On the target, the binder covers a surface built from helices: a greasy groove with aromatic and aliphatic walls, rimmed by lysines, histidines and polar side chains. The target is a bacterial flavohemoprotein, a family known for detoxifying nitric oxide. Structures and outcomes alike are computed, not measured: each mutation is judged by how a structure prediction model rates the interface with and without it.

Target sequence: MTPETIKIVKSTAPVVKEKGKEITERMYEIAFNERPEYRRFFENTHMKSPEEGRKQAAKLAASVYAYASHIDELEKLGNAVEQIAHAHVNTRVIAEQYPVIGECLLAAMKDILGDAATPEVMEAWTEAYNSLADIFITREKEIYRQQDKKMQAKLK

Starting binder, 71 residues: SSEELIAELEEMVERVLDELREVRSREERDRVVDDGLDELEAFVRRNGGGMSDEVRERVEFYFDVIYFLSM

The target's groove is lined by L60, V64, Y67, L77, A80, V81, I84, L132 and F136. Around it lie K17, K48, K59 and K76, the acidic E82, and the polar Q83, H86, H88 and N90. The binder is a small bundle of three helices. Helix 3 and the chain end after it place F68 and M71 in the groove, while helices 1 and 2 bring charged and polar residues to the rim. This design is the first parent sequence.

## Round 1: D18, D34, F61 and L69

Four mutations arrive together: D18S in helix 1, D34E in helix 2, and F61M and L69F in helix 3. By the model, the result is much less likely to bind, and the parent sequence stays. In the parent, binder D34 forms a salt bridge with target K59, F61 lies against H70, K76 and L77, and L69 touches A80 and I84; D18 only grazes Q83. The mutant has no reliable predicted placement, so its new contacts cannot be read. Phenylalanine may be too bulky for the site L69 fills, but the four changes cannot be separated.

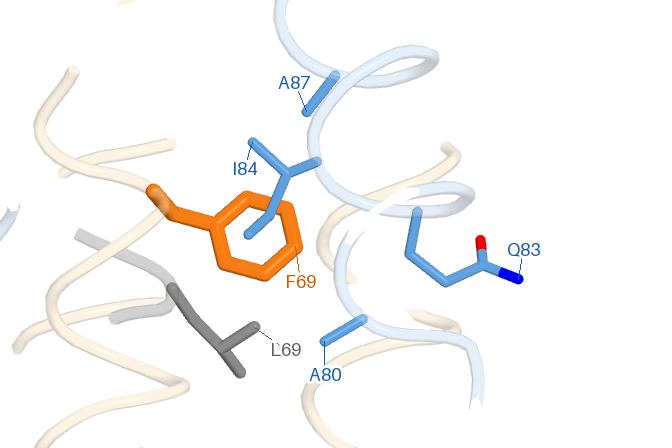
L69F, with the old side chain in gray, the new one in orange and target residues A80, Q83, I84 and A87 in blue. Each close-up shows one of several predicted models, with close polar atoms joined by dashes; the text counts only contacts that most of the models share.

## Round 2: E27, D30, V65 and F68

This round combines E27R and D30S in helix 2 with V65S and F68P in helix 3. A large predicted loss follows, and the parent sequence is kept. Binder F68 is the central groove residue, touching Y67, L77, A80, V81, I84, L132 and F136, while E27 pairs with K48. D30 and V65 make only slight contact, with K59 and L77. The model gives no dependable pose for the mutant. Proline suits a helix poorly and lacks phenylalanine's ring, a likely part of the trouble, though its share is unknown.

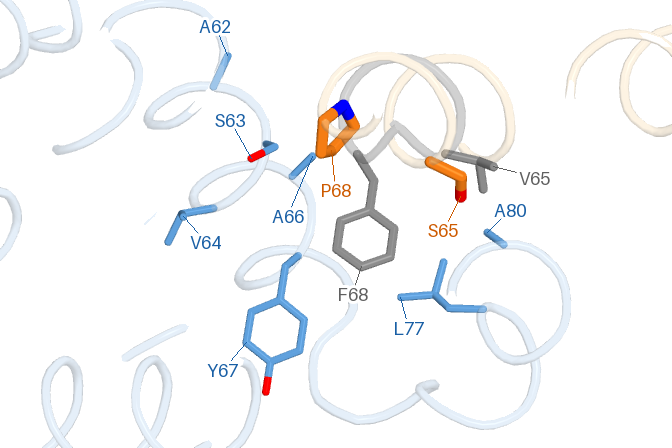
F68P and V65S, laid onto the earlier design's pose, near target residues A62, S63, V64, A66, Y67, L77 and A80.

## Round 3: D18, R29, F68 and M71

Now D18T in helix 1, R29N in helix 2, F68Y in helix 3 and M71T at the chain end are tried as a set. The set is much less likely to bind, by the model, so the parent sequence does not change. Binder R29 hydrogen-bonds to H88, and M71 reaches L60, S63, V64, L132 and F136 while its backbone also bonds to H88. What replaces these contacts is unclear, since the predicted placement is untrustworthy. One possible cause is polarity: F68Y and M71T both bring hydroxyl groups to a greasy groove.

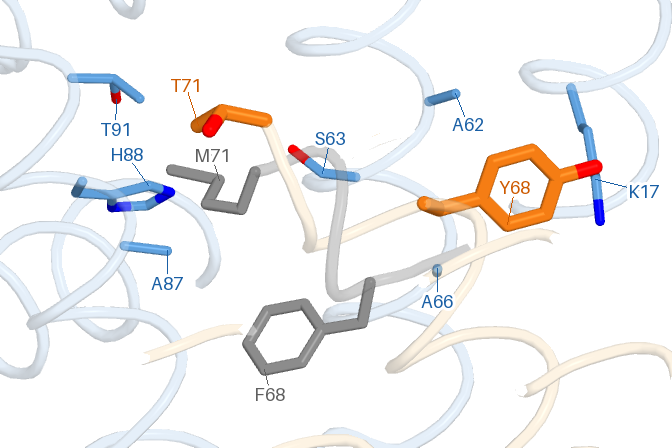
F68Y and M71T, with target residues K17, A62, S63, A66, A87, H88 and T91.

## Round 4: D64

D64T, in helix 3, is tested alone. It brings a predicted loss, and the parent sequence remains. The parent's D64 touches target A66 and hydrogen-bonds to H70; T64 keeps the first contact and loses the second. Elsewhere, L17 and L20 give up some contacts, while R26 gains a hydrogen bond to Q97. Because nothing else is mutated, the loss belongs to this position. Threonine is polar but uncharged, so the acidic group probably matters beside H70.

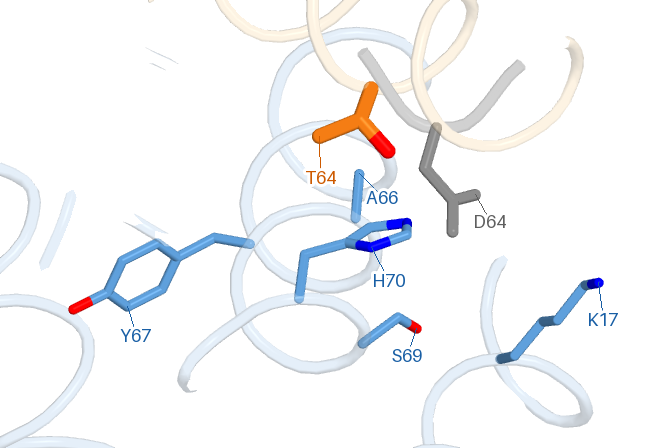
D64T, with target residues K17, A66, Y67, S69 and H70.

## Round 5: L17

Another single mutation, L17A, trims a side chain in helix 1. The model predicts essentially no change, and the parent sequence is retained. Leucine touches target A80 and Q83, and its backbone bonds to Q83; alanine keeps only the packing on Q83. Neighboring L20 also loses contact with Q83 and I84, while D30 gains a salt bridge with K59. The bulk of the side chain at position 17 seems to count for little here.

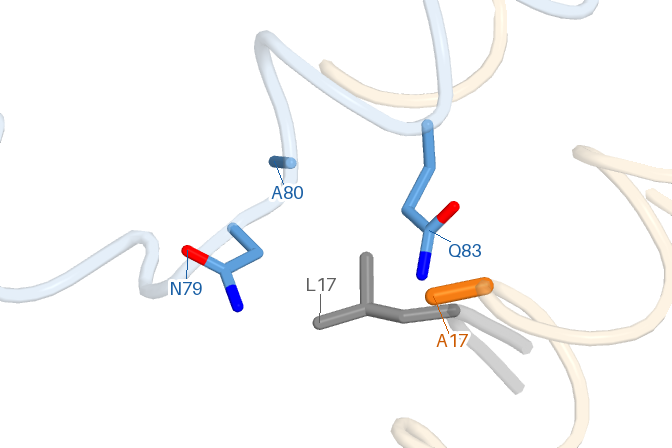
L17A, with target residues N79, A80 and Q83.

## Round 6: L17, R24, F61 and S70

L17I, in helix 1, is joined by R24Q in the following loop and by F61A and S70R in helix 3. Binding is predicted to be far less likely, and the parent sequence holds its place. Before the change, R24 packs on and hydrogen-bonds to target N90, S70 rests on K59, and F61 lies against H70, K76 and L77. The mutant's pose is too uncertain to show what follows. S70R sets a positive charge near the positive K59, which may contribute, but no single mutation can be blamed.

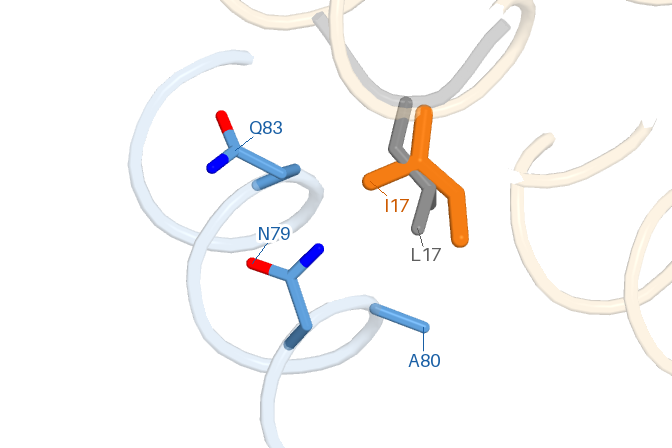
L17I, with target residues N79, A80 and Q83.

## Round 7: R21, R29, S70 and M71

The next set is R21Q in helix 1, R29G in helix 2, S70Y in helix 3 and M71S at the chain end. Together they are less likely to bind, by the model, and the parent sequence stands. Binder R21 has a rich set of contacts: a salt bridge with E82, hydrogen bonds to Q83 and H86, and a backbone bond to N90. M71 fills part of the groove. The mutant's own contacts cannot be trusted. Glutamine has no charge to offer E82, which may explain some of the loss.

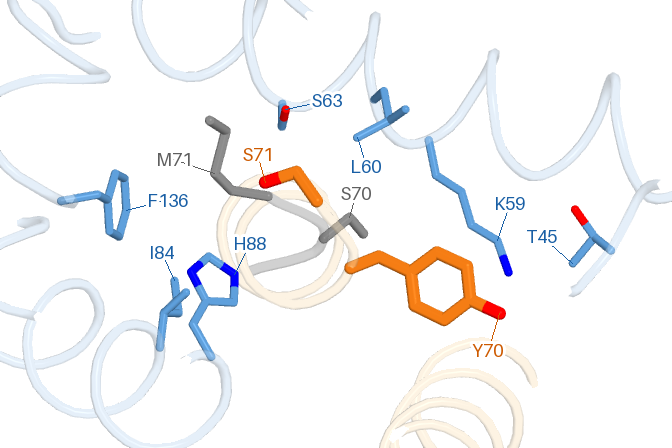
M71S and S70Y, with target residues T45, K59, L60, S63, I84, H88 and F136.

## Round 8: R21, R26, D34 and F68

R21T in helix 1, R26H and D34Q in helix 2, and F68I in helix 3 are combined. The prediction is again a loss, and the parent sequence carries on. This time the new contacts are visible. T21 keeps its touch on Q83 and the backbone bond to N90 but loses E82 and H86; Q34 no longer holds K59; H26 packs on N44 and T91. I68 reaches only A66, Y67 and L77. Isoleucine is smaller than phenylalanine and has no ring, so it probably fills the groove less well, though the other mutations also cost contacts.

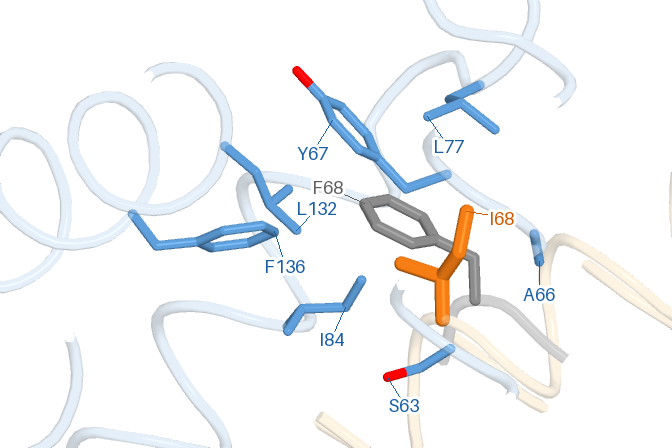
F68I, with target residues S63, A66, Y67, L77, I84, L132 and F136.

## Round 9: F61

F61L is a lone mutation in helix 3. It gives a large predicted gain and becomes part of the parent sequence. The contacts do not explain why: phenylalanine touches target H70, K76 and L77, whereas leucine keeps only K76. The gain can be assigned to this position, but its cause stays open. It is a useful warning that a longer contact list need not mean a better prediction.

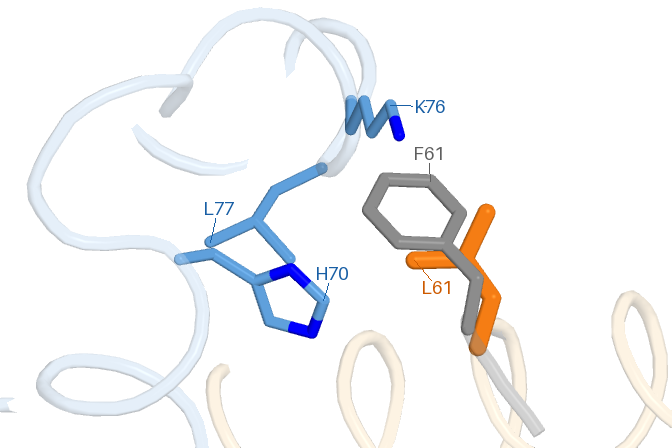
F61L, with target residues H70, K76 and L77.

## Round 10: R26 and I66

R26H in helix 2 is paired with I66V in helix 3. The pair is more likely to bind, by the model, and both mutations enter the parent sequence. Binder R26 only brushes N44, T45 and T91. H26 packs on T45 and hydrogen-bonds to its backbone. Position 66 has no steady target contact before or after. M71 also gains V64 and Y67, while S70 loses K59. The firmer contact at T45 may help, but the two mutations are not tested apart.

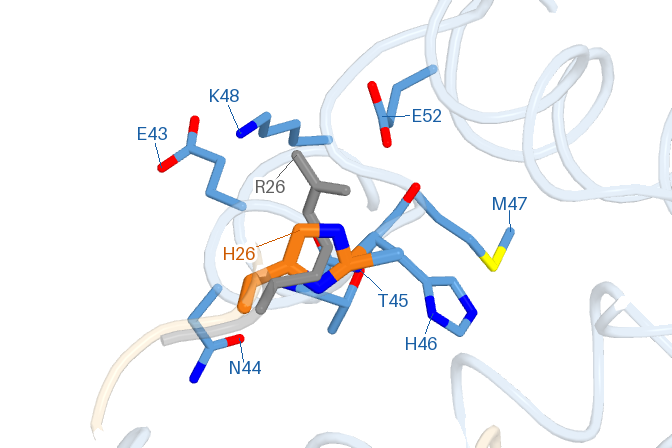
R26H, with target residues E43, N44, T45, H46, M47, K48 and E52.

## Round 11: L20, G49, Y67 and M71

The mutations are L20V in helix 1, G49P in a loop, Y67A in helix 3 and M71F at the chain end. They bring a predicted gain as a group, and all four join the parent sequence. V20 and A67 touch the target less than the side chains they replace, and position 49 has no steady contact. F71 instead meets target L60, V64, Y98, Y129, L132 and F136, and keeps the backbone bond to H88. Its aromatic ring suits this greasy, aromatic-lined spot, a plausible source of the gain that the group cannot prove.

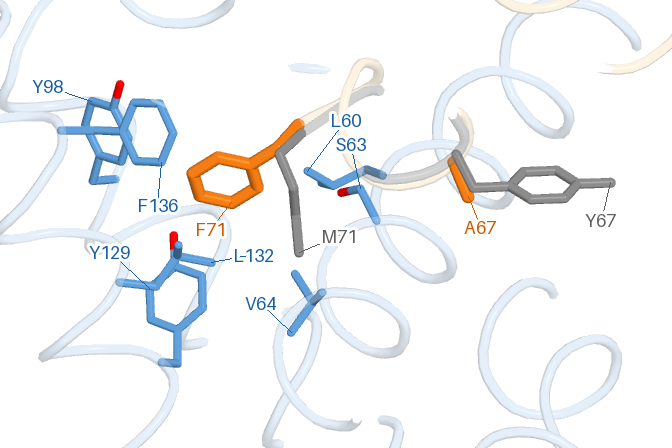
M71F and Y67A, with target residues L60, S63, V64, Y98, Y129, L132 and F136.

## Round 12: L17

Position 17 in helix 1 is revisited with L17N alone. The model sees next to no difference, so the parent sequence is unchanged. Leucine packs on target A80 and Q83 and bonds to Q83 through its backbone. Asparagine still packs on Q83, and its side chain bonds to the backbone of A80. A polar contact seems to stand in for a greasy one at little predicted cost.

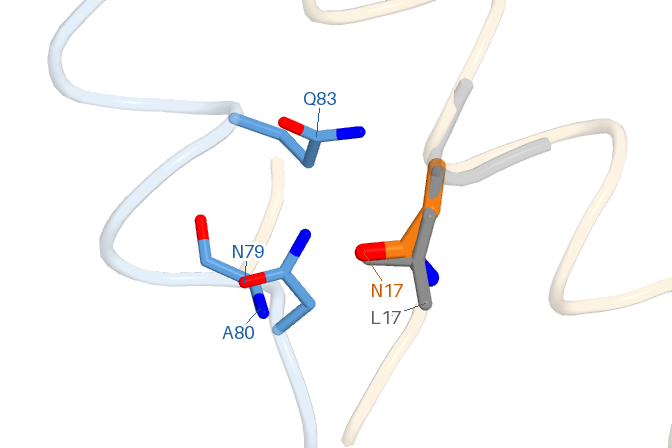
L17N, with target residues N79, A80 and Q83.

## Round 13: R21 and F68

R21K in helix 1 comes with F68L in helix 3. The pair is much less likely to bind, by the model, and the parent sequence stays. K21 still packs on Q83 and H86 and keeps the backbone bond to N90, but the salt bridge with E82 and the side-chain hydrogen bonds are gone. L68 retains only I84 from F68's seven partners. Leucine's smaller, non-aromatic side chain probably leaves the groove underfilled, although the loss at R21 may share the cost.

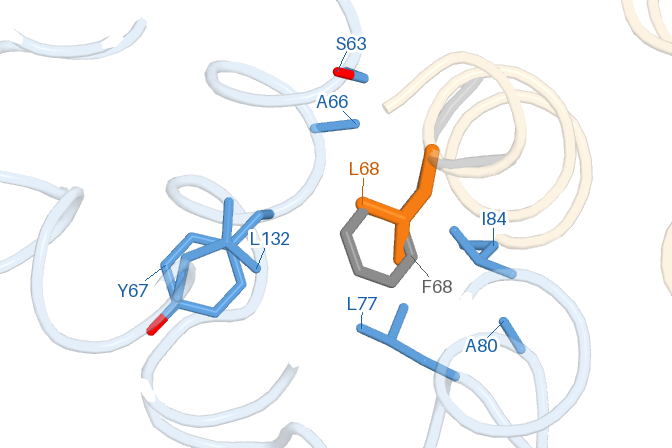
F68L, with target residues S63, A66, Y67, L77, A80, I84 and L132.

## Round 14: V20, R29, L61 and F68

V20F in helix 1, R29I in helix 2, and L61W and F68H in helix 3 are made together. The outcome is a large predicted loss, and the parent sequence survives. F20 gains firmer contact with target I84 and A87, and W61 packs on H70 and L77. I29, however, loses the bond to H88, and H68 shifts to A62, S63, A66 and Y67, leaving the deeper groove partners behind. Histidine is aromatic but polar, which may suit that groove poorly; the shares remain mixed.

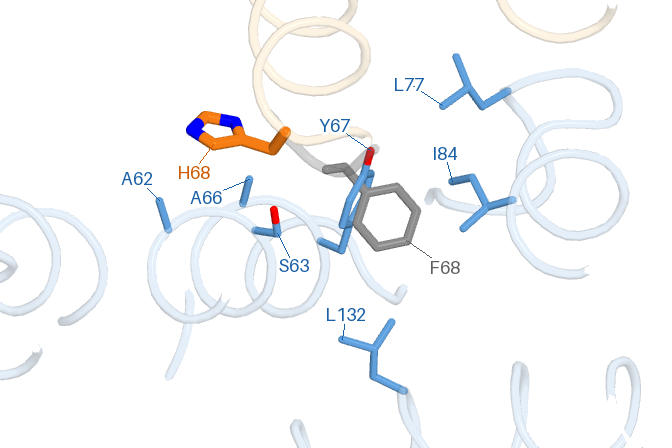
F68H, with target residues A62, S63, A66, Y67, L77, I84 and L132.

## Round 15: E27 and S70

E27D in helix 2 and S70A in helix 3 are both small reductions. Predicted binding is about the same, and the parent sequence is kept. D27 preserves the salt bridge with target K48, and A70 still rests on K59. Keeping the acidic charge probably accounts for the tolerance at position 27.

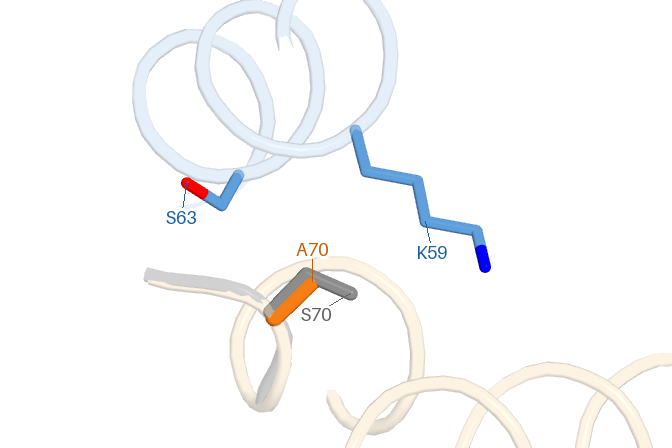
S70A, with target residues K59 and S63.

## Round 16: L17, D18, R21 and R29

L17I, D18H and R21S in helix 1 join R29Y in helix 2. By the model, this version is far less likely to bind, and the parent sequence does not move. H18 loses D18's hydrogen bond to Q83, S21 no longer reaches E82 or H86, and Y29 trades H88 for H46 and A87. F71 also loses L60, V64 and Y98. Serine is short and uncharged, so it cannot replace arginine's salt bridge, one likely factor among several.

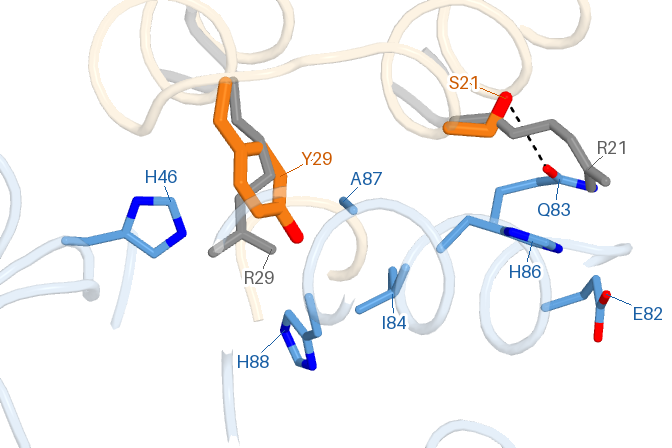
R21S and R29Y, with target residues H46, E82, Q83, I84, H86, A87 and H88.

## Round 17: H26

H26Y, in helix 2, is made alone. The prediction hardly shifts, and the parent sequence stays as it is. H26 now only brushes target T91; Y26 lightly touches Q56, T91 and V93. R29 loses its hydrogen bond to H88, while F71 gains contact with that residue. With such light contact on either side, this position may simply have little influence.

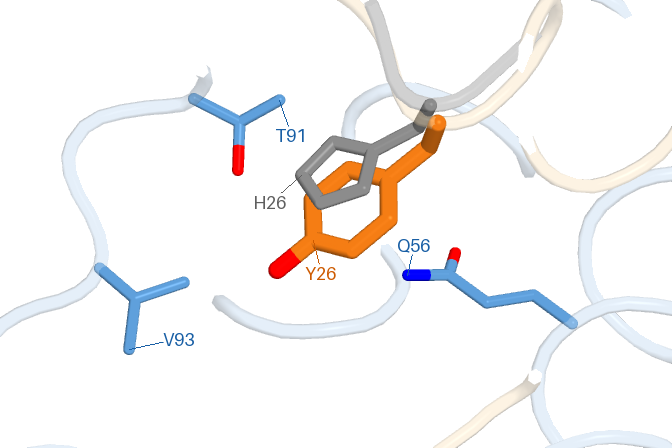
H26Y, with target residues Q56, T91 and V93.

## The best design and its lessons

The best design carries L20V, R26H, G49P, F61L, I66V, Y67A and M71F, and is predicted to be far more likely to bind than the starting sequence.

Best binder: SSEELIAELEEMVERVLDEVREVRSHEERDRVVDDGLDELEAFVRRNGPGMSDEVRERVELYFDVVAFLSF

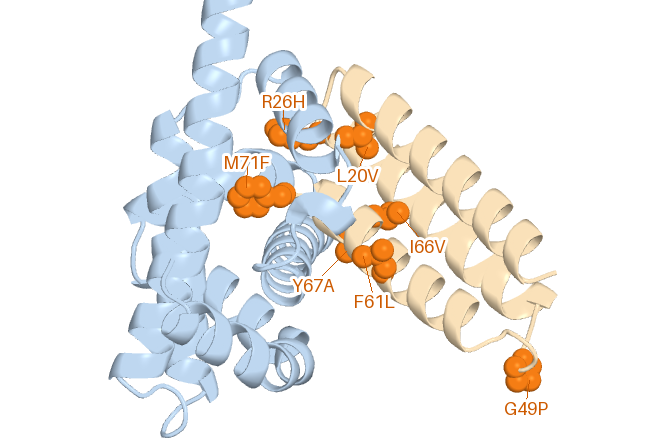
The whole complex, with the target in pale blue, the binder in pale orange and the side chains that differ from the start as orange spheres.

The predictions favor a binder that fills this target's groove with aromatic side chains. Position 68 keeps phenylalanine: proline, tyrosine, isoleucine, leucine and histidine all appear in losing sets, though never alone. At position 71, phenylalanine comes with a gain, while threonine and serine come with losses, again always in company.

Around the rim, charge should match charge. Arginine at position 21 faces E82, and all four replacements, even lysine, sit in losing sets. An acid at position 27 faces K48, and aspartate does as well there as glutamate. Position 64 gives clearer evidence, because D64T alone is predicted to weaken binding; in the best design, D64 meets both H70 and K17.

Position 61 favors leucine on the strength of a single mutation, although the contacts do not say why, and methionine, alanine and tryptophan appear only in losing sets. Position 17 tolerates alanine or asparagine, and position 26 accepts histidine or tyrosine, so neither seems to carry the interface. What the predictions advise against is shrinking or adding polarity to the groove residues, and giving up the acidic and basic partners at the rim.